Single mutations in a minibinder against a Sphingobacterium head-tail connector protein

The target is a head-tail connector protein from Sphingobacterium, and the sequence used here may represent one domain of it. The binding site is made up of helices and adjoining loops, and presents a mixture of nonpolar, polar and charged side chains.

Target sequence: MVTLDQVKEALSIDYPDQDNYLDVLLKGSVSRAEKITGRNYTNPLADNYEAMPFDVQKAVVQLTATDYAVRDDIGAEGANSTADNAAIYTLRAHCKTPMF

Starting sequence of the 92-residue helical minibinder: SKKKKEIKKLDKELDKLEKKMDKEFEKIEKSSDSNDAKLARYKKFDRQFLPDMNSIDRKMVKAGGPPSSDKMQKLLVKHLKKSLKLLKKLRQ

Computed backbone of the complex, before any changes:
Amino acid sequence: MVTLDQVKEALSIDYPDQDNYLDVLLKGSVSRAEKITGRNYTNPLADNYEAMPFDVQKAVVQLTATDYAVRDDIGAEGANSTADNAAIYTLRAHCKTPMF
Amino acid sequence: SKKKKEIKKLDKELDKLEKKMDKEFEKIEKSSDSNDAKLARYKKFDRQFLPDMNSIDRKMVKAGGPPSSDKMQKLLVKHLKKSLKLLKKLRQ
């Protein structure tokens, strides 16, 4: 599973001032991924547990990066939807119950 | 043993995958195509690259190798950095 340190490295953040905020965003992105895929990536005892695939890990980081950028740039809504669409597509491809 | 040979083979496959990624990002960055065309090329590559990492990881585990190895995690971060840098550039 992707870590806070990996998120920071991907975003080129080398100081700790935003660690708590980034961690909240990361955990939120993991929760979004779990809801979209119908899988649990955090509790190995869950019936729907799966070790997080690398493309899901990237999708989670992308969602986190988008949320972080929105804080710094109010007009980023257009770029946000483009990046989120790619991440959402990846997450939907991991849904084991393809519906409709 | 057969399993140790498979682990070595998969490690070399991972090296080839990293080189393929580096070349693809370079080609996209050097291209004179529109930002929309570059984005489409990136998305097509991204949808192939990360499942290939997943496939290598599954085979590594079956062969008795480490799941989500340090090398694979470093490649993921490298891919993430290149992806985020490219997407930020293409927003403009």

Every structure and every change in binding described here is a computational prediction, and none has been checked by measurement. Each design carries one mutation and is compared with the parent sequence, meaning the best design up to that point. A mutation is carried forward only if it improves predicted binding.

The first design carries Leu80→Asp in helix 3 of the binder, where the leucine rests against target Lys58 and Val61. In the presence of this mutation, predicted binding appears greatly diminished. The variant cannot be placed reliably on the target, so no contacts can be assigned to the aspartate. Leucine probably covers the valine and the hydrocarbon stem of the lysine, and a short, charged side chain would give up that packing while being costly to bury.

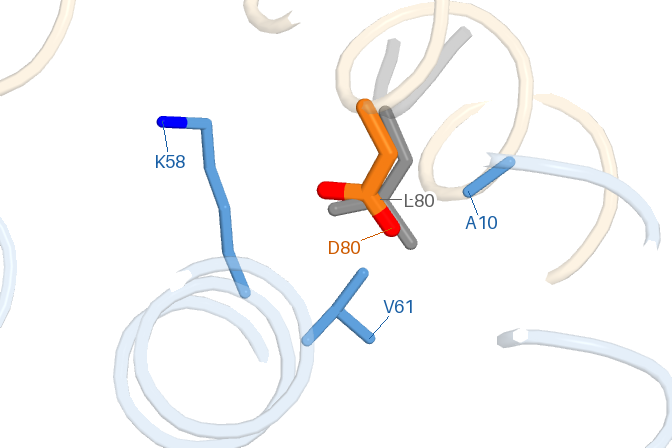
Leu80→Asp, with the old side chain in gray, the new one in orange, and target Ala10, Lys58 and Val61 in blue. These views use one predicted model apiece and draw its polar contacts as dashes; the text goes by what most predictions agree on, which may be fewer bonds.

Pro51→Lys replaces a helix 2 proline that only grazes target Asp55. Set against the parent sequence, the variant has the advantage in predicted binding, and Lys51 is carried forward. The lysine makes no persistent contact with the target, and binder His79 loses its contact with target Lys58, so the contacts do not explain the gain. A plausible cause is a more regular helix, since proline lacks the amide hydrogen needed for helical hydrogen bonding.

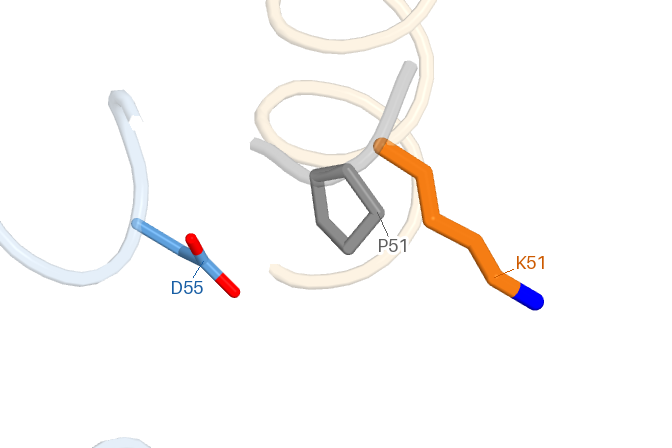
Pro51→Lys in the binder, shown with target Asp55.

Met53→Tyr alters a helix 2 residue that lies against target Phe54. With this mutation, the computed affinity of the binder falls sharply. No well-defined complex is obtained. Methionine is slender and can bend around an aromatic ring, whereas the rigid, hydroxyl-bearing ring of tyrosine may not fit the same space.

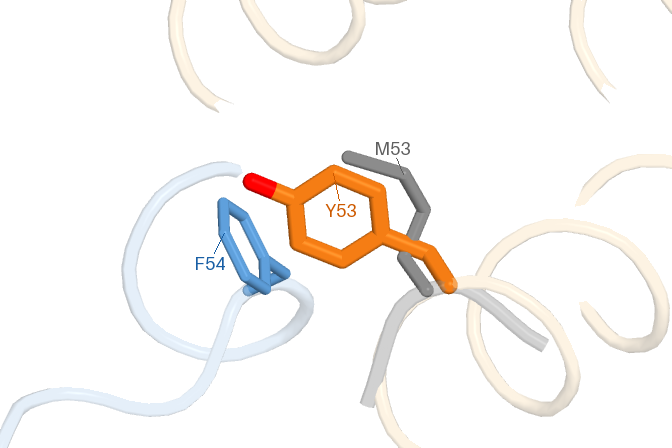
Met53→Tyr and target Phe54, with the variant superimposed on the pose of the earlier design.

Leu50→Met, also in helix 2, changes a side chain that contacts target Phe54, Asp55 and Lys58. With methionine in place, the binder is predicted to underperform the parent sequence. The new side chain reaches the same target residues, so no lost contact accounts for the result. The branched leucine may fill the space more snugly, or give up less flexibility on binding.

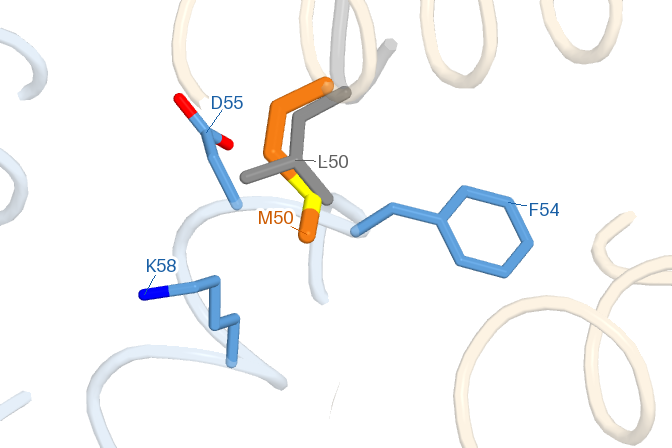
Leu50→Met, shown with target Phe54, Asp55 and Lys58.

Asp46→Tyr replaces a helix 2 aspartate that sits against target Lys58 and forms a salt bridge with it. Relative to the parent sequence, modelled binding deteriorates. The tyrosine still lies along Lys58, but the salt bridge is gone. This suggests that the negative charge is useful here, and that contact from a neutral ring does not make up for it.

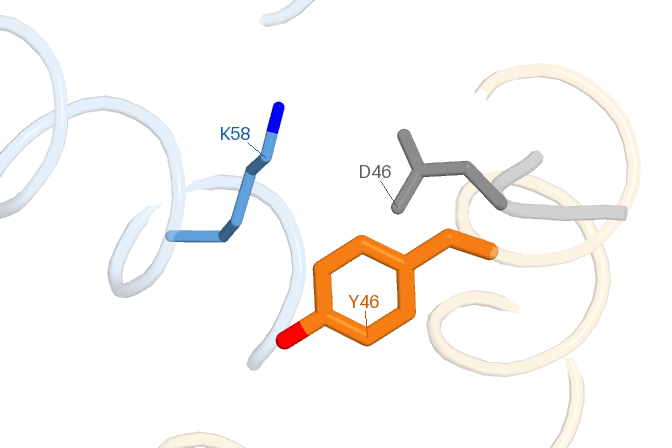
Asp46→Tyr, shown with target Lys58.

Asp57→Ile places a nonpolar side chain at a helix 2 position where the aspartate touches target Phe54. In the presence of isoleucine, predicted binding is severely reduced. The variant has no dependable binding mode from which to read contacts. Although a hydrophobic residue might seem a natural neighbor for phenylalanine, this position may have room only for a compact side chain, or may be exposed enough to favor a polar one.

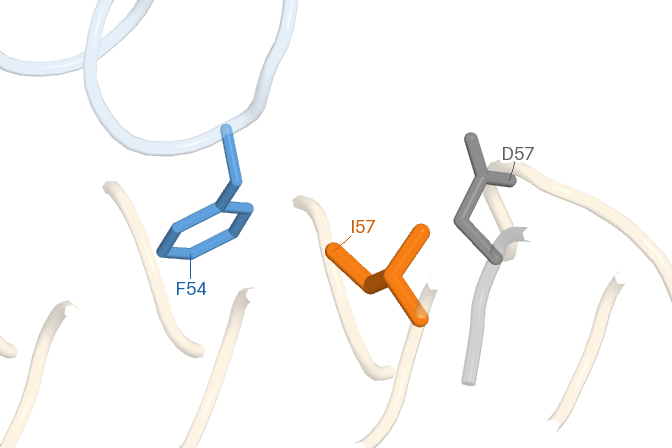
Asp57→Ile, shown with target Phe54.

Met72→Phe lies in helix 3, where the methionine also contacts target Phe54. In the comparison of predicted binding, the advantage goes to the parent sequence. The new ring still meets Phe54, and binder His79 regains its contact with target Lys58, so the contacts alone do not account for the decline. One possibility is that the bulky ring keeps helix 3 from settling closely against Phe54.

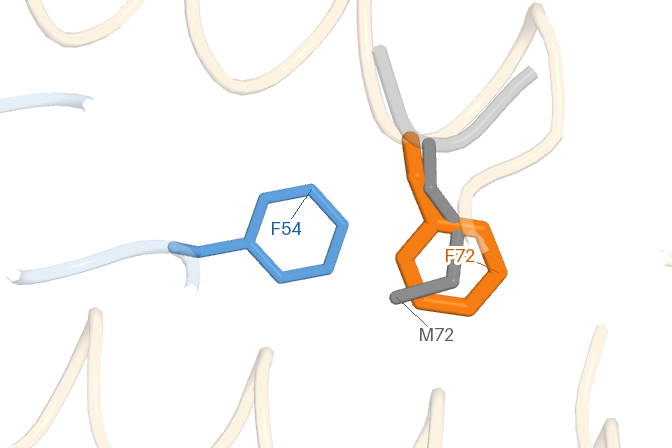
Met72→Phe, shown with target Phe54.

Ser68→Asn falls in the binder loop between helices 2 and 3, where the serine makes only marginal contact with target Phe54 and Gln57. With this mutation, the predicted affinity rises, and Asn68 joins Lys51 in the parent sequence. The asparagine packs against Phe54, and binder Leu80 gains a contact with target Ala10. The somewhat longer side chain probably lets the loop reach the target while remaining polar enough for the edge of the interface.

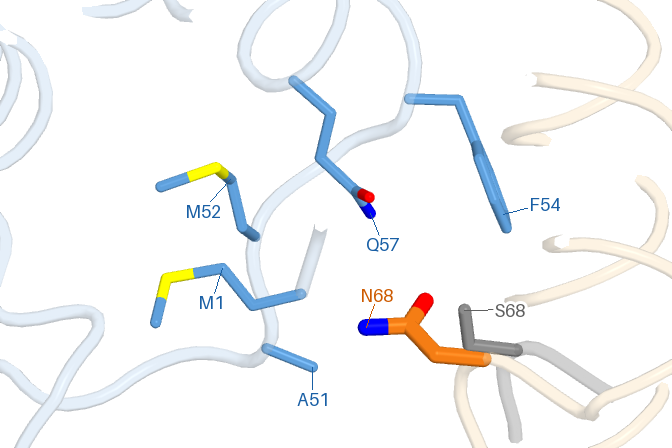
Ser68→Asn, shown with target Met1, Ala51, Met52, Phe54 and Gln57.

Gln73→Arg replaces a helix 3 glutamine that is hydrogen bonded to target Gln57. With arginine in place, the binder is expected to bind less well than the parent sequence. The arginine merely brushes target Met1, Thr3, Gln6 and Phe54. Binder Asn68 picks up a hydrogen bond to Gln57, while Leu80 loses its contact with target Ala10. Glutamine's neutral amide, which can both donate and accept hydrogen bonds, seems better matched to this spot than a longer, charged group.

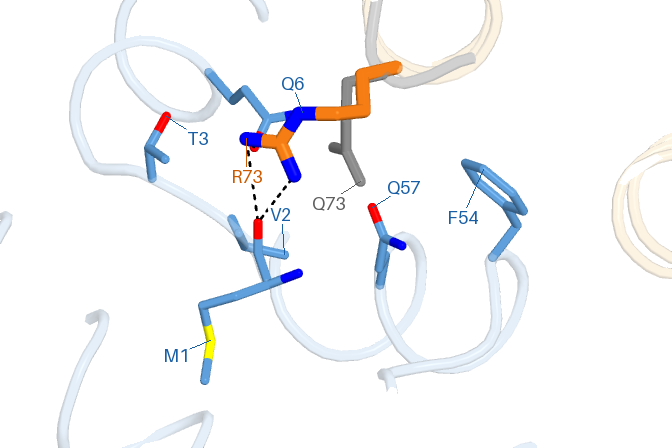
Gln73→Arg, shown with target Met1, Val2, Thr3, Gln6, Phe54 and Gln57.

Lys81→Glu reverses the charge of a helix 3 residue that lies across target Glu9 and Ala10. Relative to the parent sequence, computed binding deteriorates markedly. The glutamate forms a hydrogen bond to target Ser12 instead, and binder Asn68 forms one to target Gln57. However, binder Leu50, Gln73 and Leu80 lose their respective interactions with target Phe54, Gln57 and Ala10. Repulsion from Glu9 may shift the binder enough to loosen distant parts of the interface.

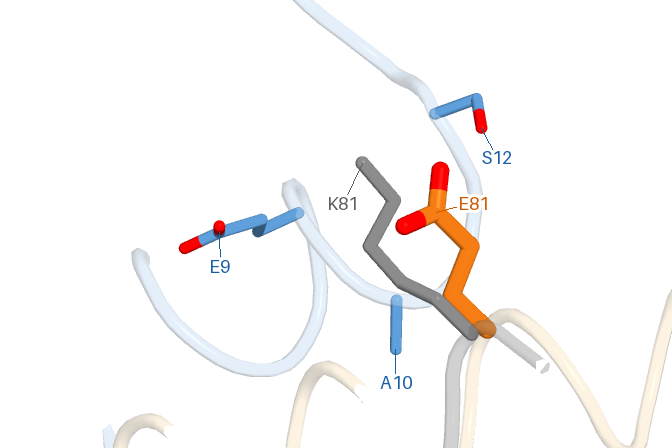
Lys81→Glu, shown with target Glu9, Ala10 and Ser12.

Lys81→Phe puts an uncharged ring in place of the same lysine, beside target Glu9 and Ala10. In the presence of this mutation, predicted binding appears diminished. The ring only skims Glu9, Ala10 and Ser12 of the target, although binder Asn68 again gains a hydrogen bond to target Gln57. Together, the two substitutions suggest a preference for a flexible, positive side chain near Glu9, with removal of the charge costing less than its reversal.

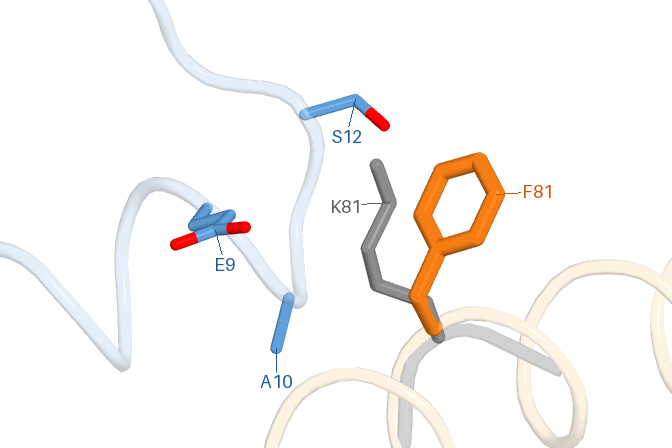
Lys81→Phe, shown with target Glu9, Ala10 and Ser12.

Asp57→Phe returns to the helix 2 aspartate that touches target Phe54, this time with an aromatic replacement. Between variant and parent sequence, predicted binding favors the parent by a wide margin. As with isoleucine, no trustworthy arrangement of the complex emerges. Two differently shaped hydrophobic residues give the same result, which supports a need for a small or polar side chain without separating the effects of size and charge.

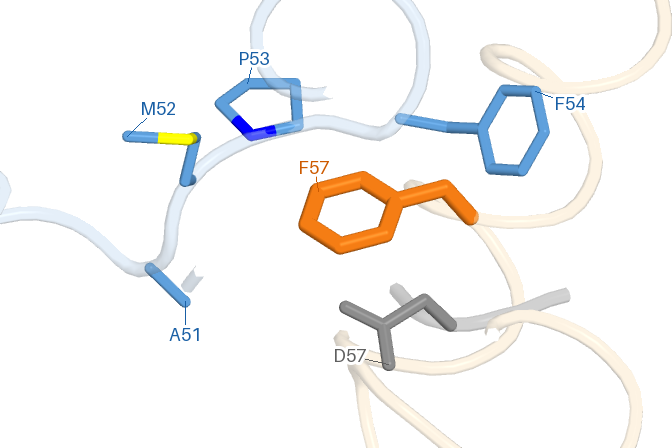
Asp57→Phe, shown with target Ala51, Met52, Pro53 and Phe54.

Leu76→Thr changes a helix 3 leucine that is seated against target Phe54 and Gln57. With threonine, the modelled affinity falls steeply. The position of the binder on the target becomes uncertain. Threonine is shorter, more polar and less favorable in a helix, so it probably leaves a gap in the nonpolar center of the interface.

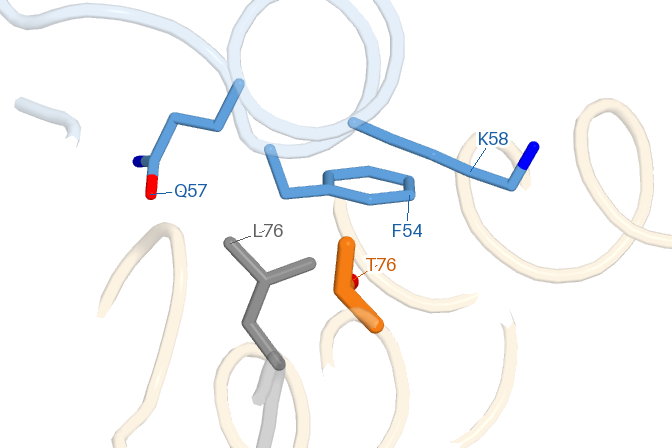
Leu76→Thr, shown with target Phe54, Gln57 and Lys58.

Arg91→Ile lies near the end of helix 3, where the arginine makes glancing contact with target Asn80 and Ala83. With isoleucine in place, the binder is predicted to fall far short of the parent sequence. The isoleucine settles against target Gly78, Ala79 and Thr82, and binder His79 contacts target Lys58. Meanwhile, binder Leu50 loses contact with target Phe54, and binder Gln73 loses its hydrogen bond to target Gln57. The new peripheral packing may come with a shift that weakens the center, and the loss of positive charge may also contribute.

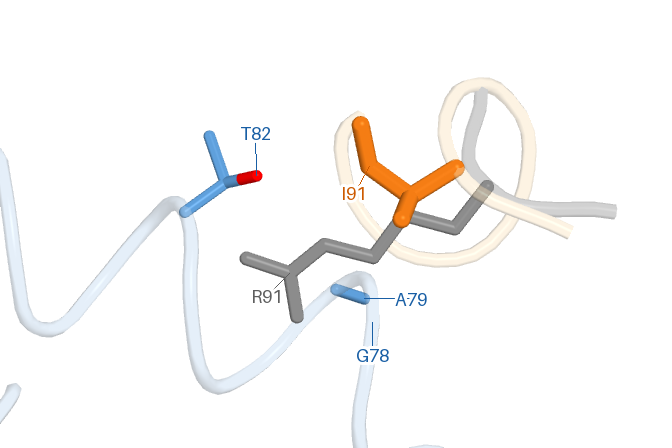
Arg91→Ile and target Gly78, Ala79 and Thr82, with the earlier binder superimposed on the new pose.

Met72→Ala shortens the helix 3 side chain that contacts target Phe54 to a methyl group. Relative to the parent sequence, predicted binding improves, and Ala72 is carried forward with Lys51 and Asn68. The alanine still touches Phe54. In addition, binder Asn54 now packs against that residue, and binder Gln73 gains a hydrogen bond to target Gln6. Removing bulk probably lets both helices sit closer to the target, consistent with the poorer prediction for phenylalanine at this position.

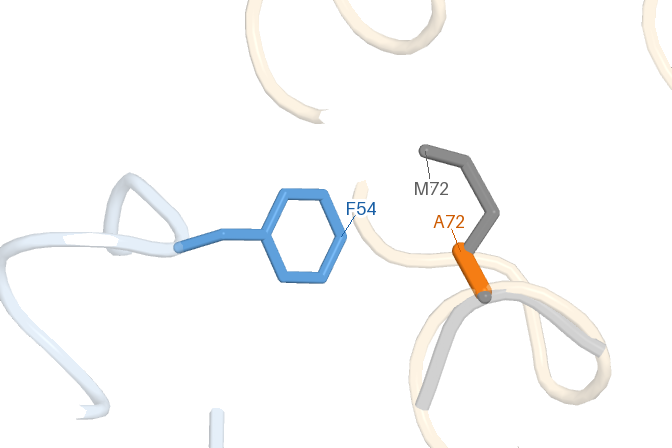
Met72→Ala, shown with target Phe54.

Ala72→Val adds two methyl groups to the alanine that now rests against target Phe54. In the presence of valine, computed binding appears greatly weakened. No reliable bound structure is predicted. Size alone is an unlikely explanation, because the larger methionine and phenylalanine both allow a defined complex. Valine branches immediately next to the backbone, which may put unyielding bulk where the proteins approach closely and may also destabilize the helix.

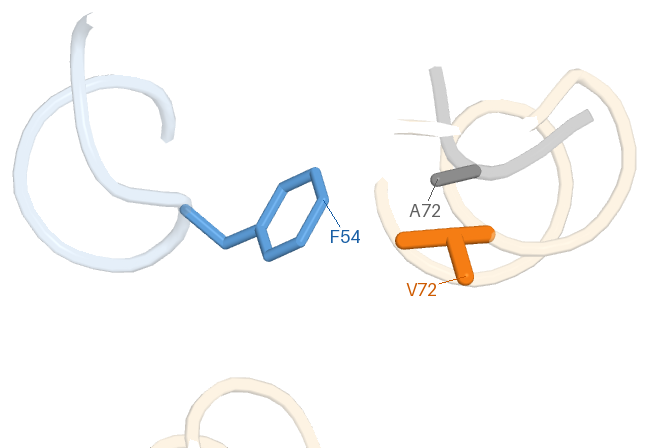
Ala72→Val, shown with target Phe54.

Asn54→His replaces a helix 2 asparagine that contacts target Pro53 and Phe54 and forms hydrogen bonds to the Phe54 backbone and to target Asp55. With this mutation, the predicted affinity drops far below that of the parent sequence. The variant adopts no clear orientation on the target. The compact amide appears well spaced to serve both hydrogen-bonding partners, a geometry that the larger imidazole ring probably cannot reproduce.

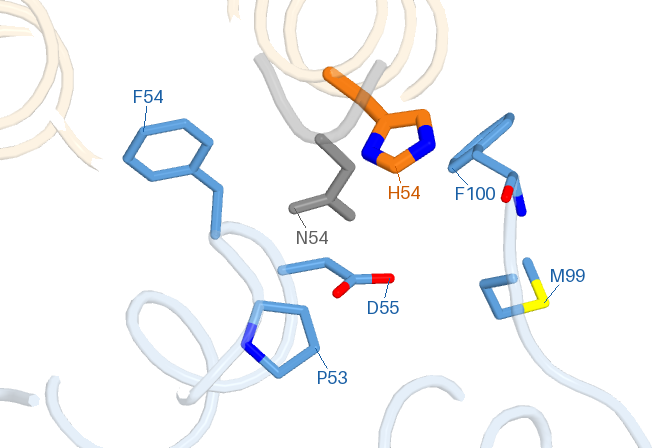
Asn54→His in the binder, shown with target Pro53, Phe54, Asp55, Met99 and Phe100.

The best design of the series combines Pro51→Lys, Ser68→Asn and Met72→Ala. It is predicted to bind far better than the starting sequence, and its interface is modelled with confidence. In this complex, binder Pro67 touches target Ala51, and binder Asn68 forms a hydrogen bond to the backbone of target Met52.

Final binder sequence: SKKKKEIKKLDKELDKLEKKMDKEFEKIEKSSDSNDAKLARYKKFDRQFLKDMNSIDRKMVKAGGPPNSDKAQKLLVKHLKKSLKLLKKLRQ

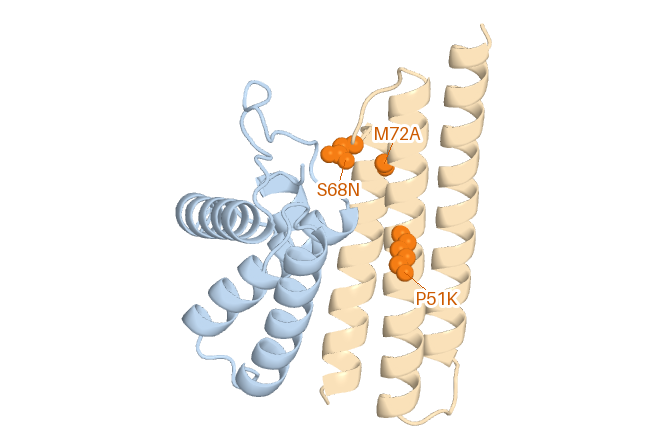
The final complex, with the target in pale blue, the binder in pale orange, and side chains that differ from the starting sequence as orange spheres.

Overall, the predictions favor a binder that fits closely around target Phe54 and along Lys58 and Val61. The nonpolar center is supplied by binder Leu50, Met53, Leu76 and Leu80, with alanine preferred at position 72. Around it, they favor closely matched polar groups: Asn54 for the target's Phe54 backbone and Asp55, Gln73 for target Gln6 and Gln57, and the negative charge of Asp46 for target Lys58. Compact polar side chains are preferred at binder positions 57 and 68, and lysine over proline at position 51. The positive residues at 81 and 91 also fare better than their replacements, although Lys81 is not among the steady contacts of the final model. Binder Tyr42 hydrogen bonds to target Lys58 and Val77 contacts target Gln6 and Glu9, but neither position is varied here.

The predictions disfavor aromatic replacements at binder positions 53, 54, 57 and 72 around target Phe54, branching next to the backbone at 57 and 72, and short polar residues in place of Leu76 or Leu80. They also weigh against a negative charge facing target Glu9, and against peripheral packing that comes at the expense of central contacts.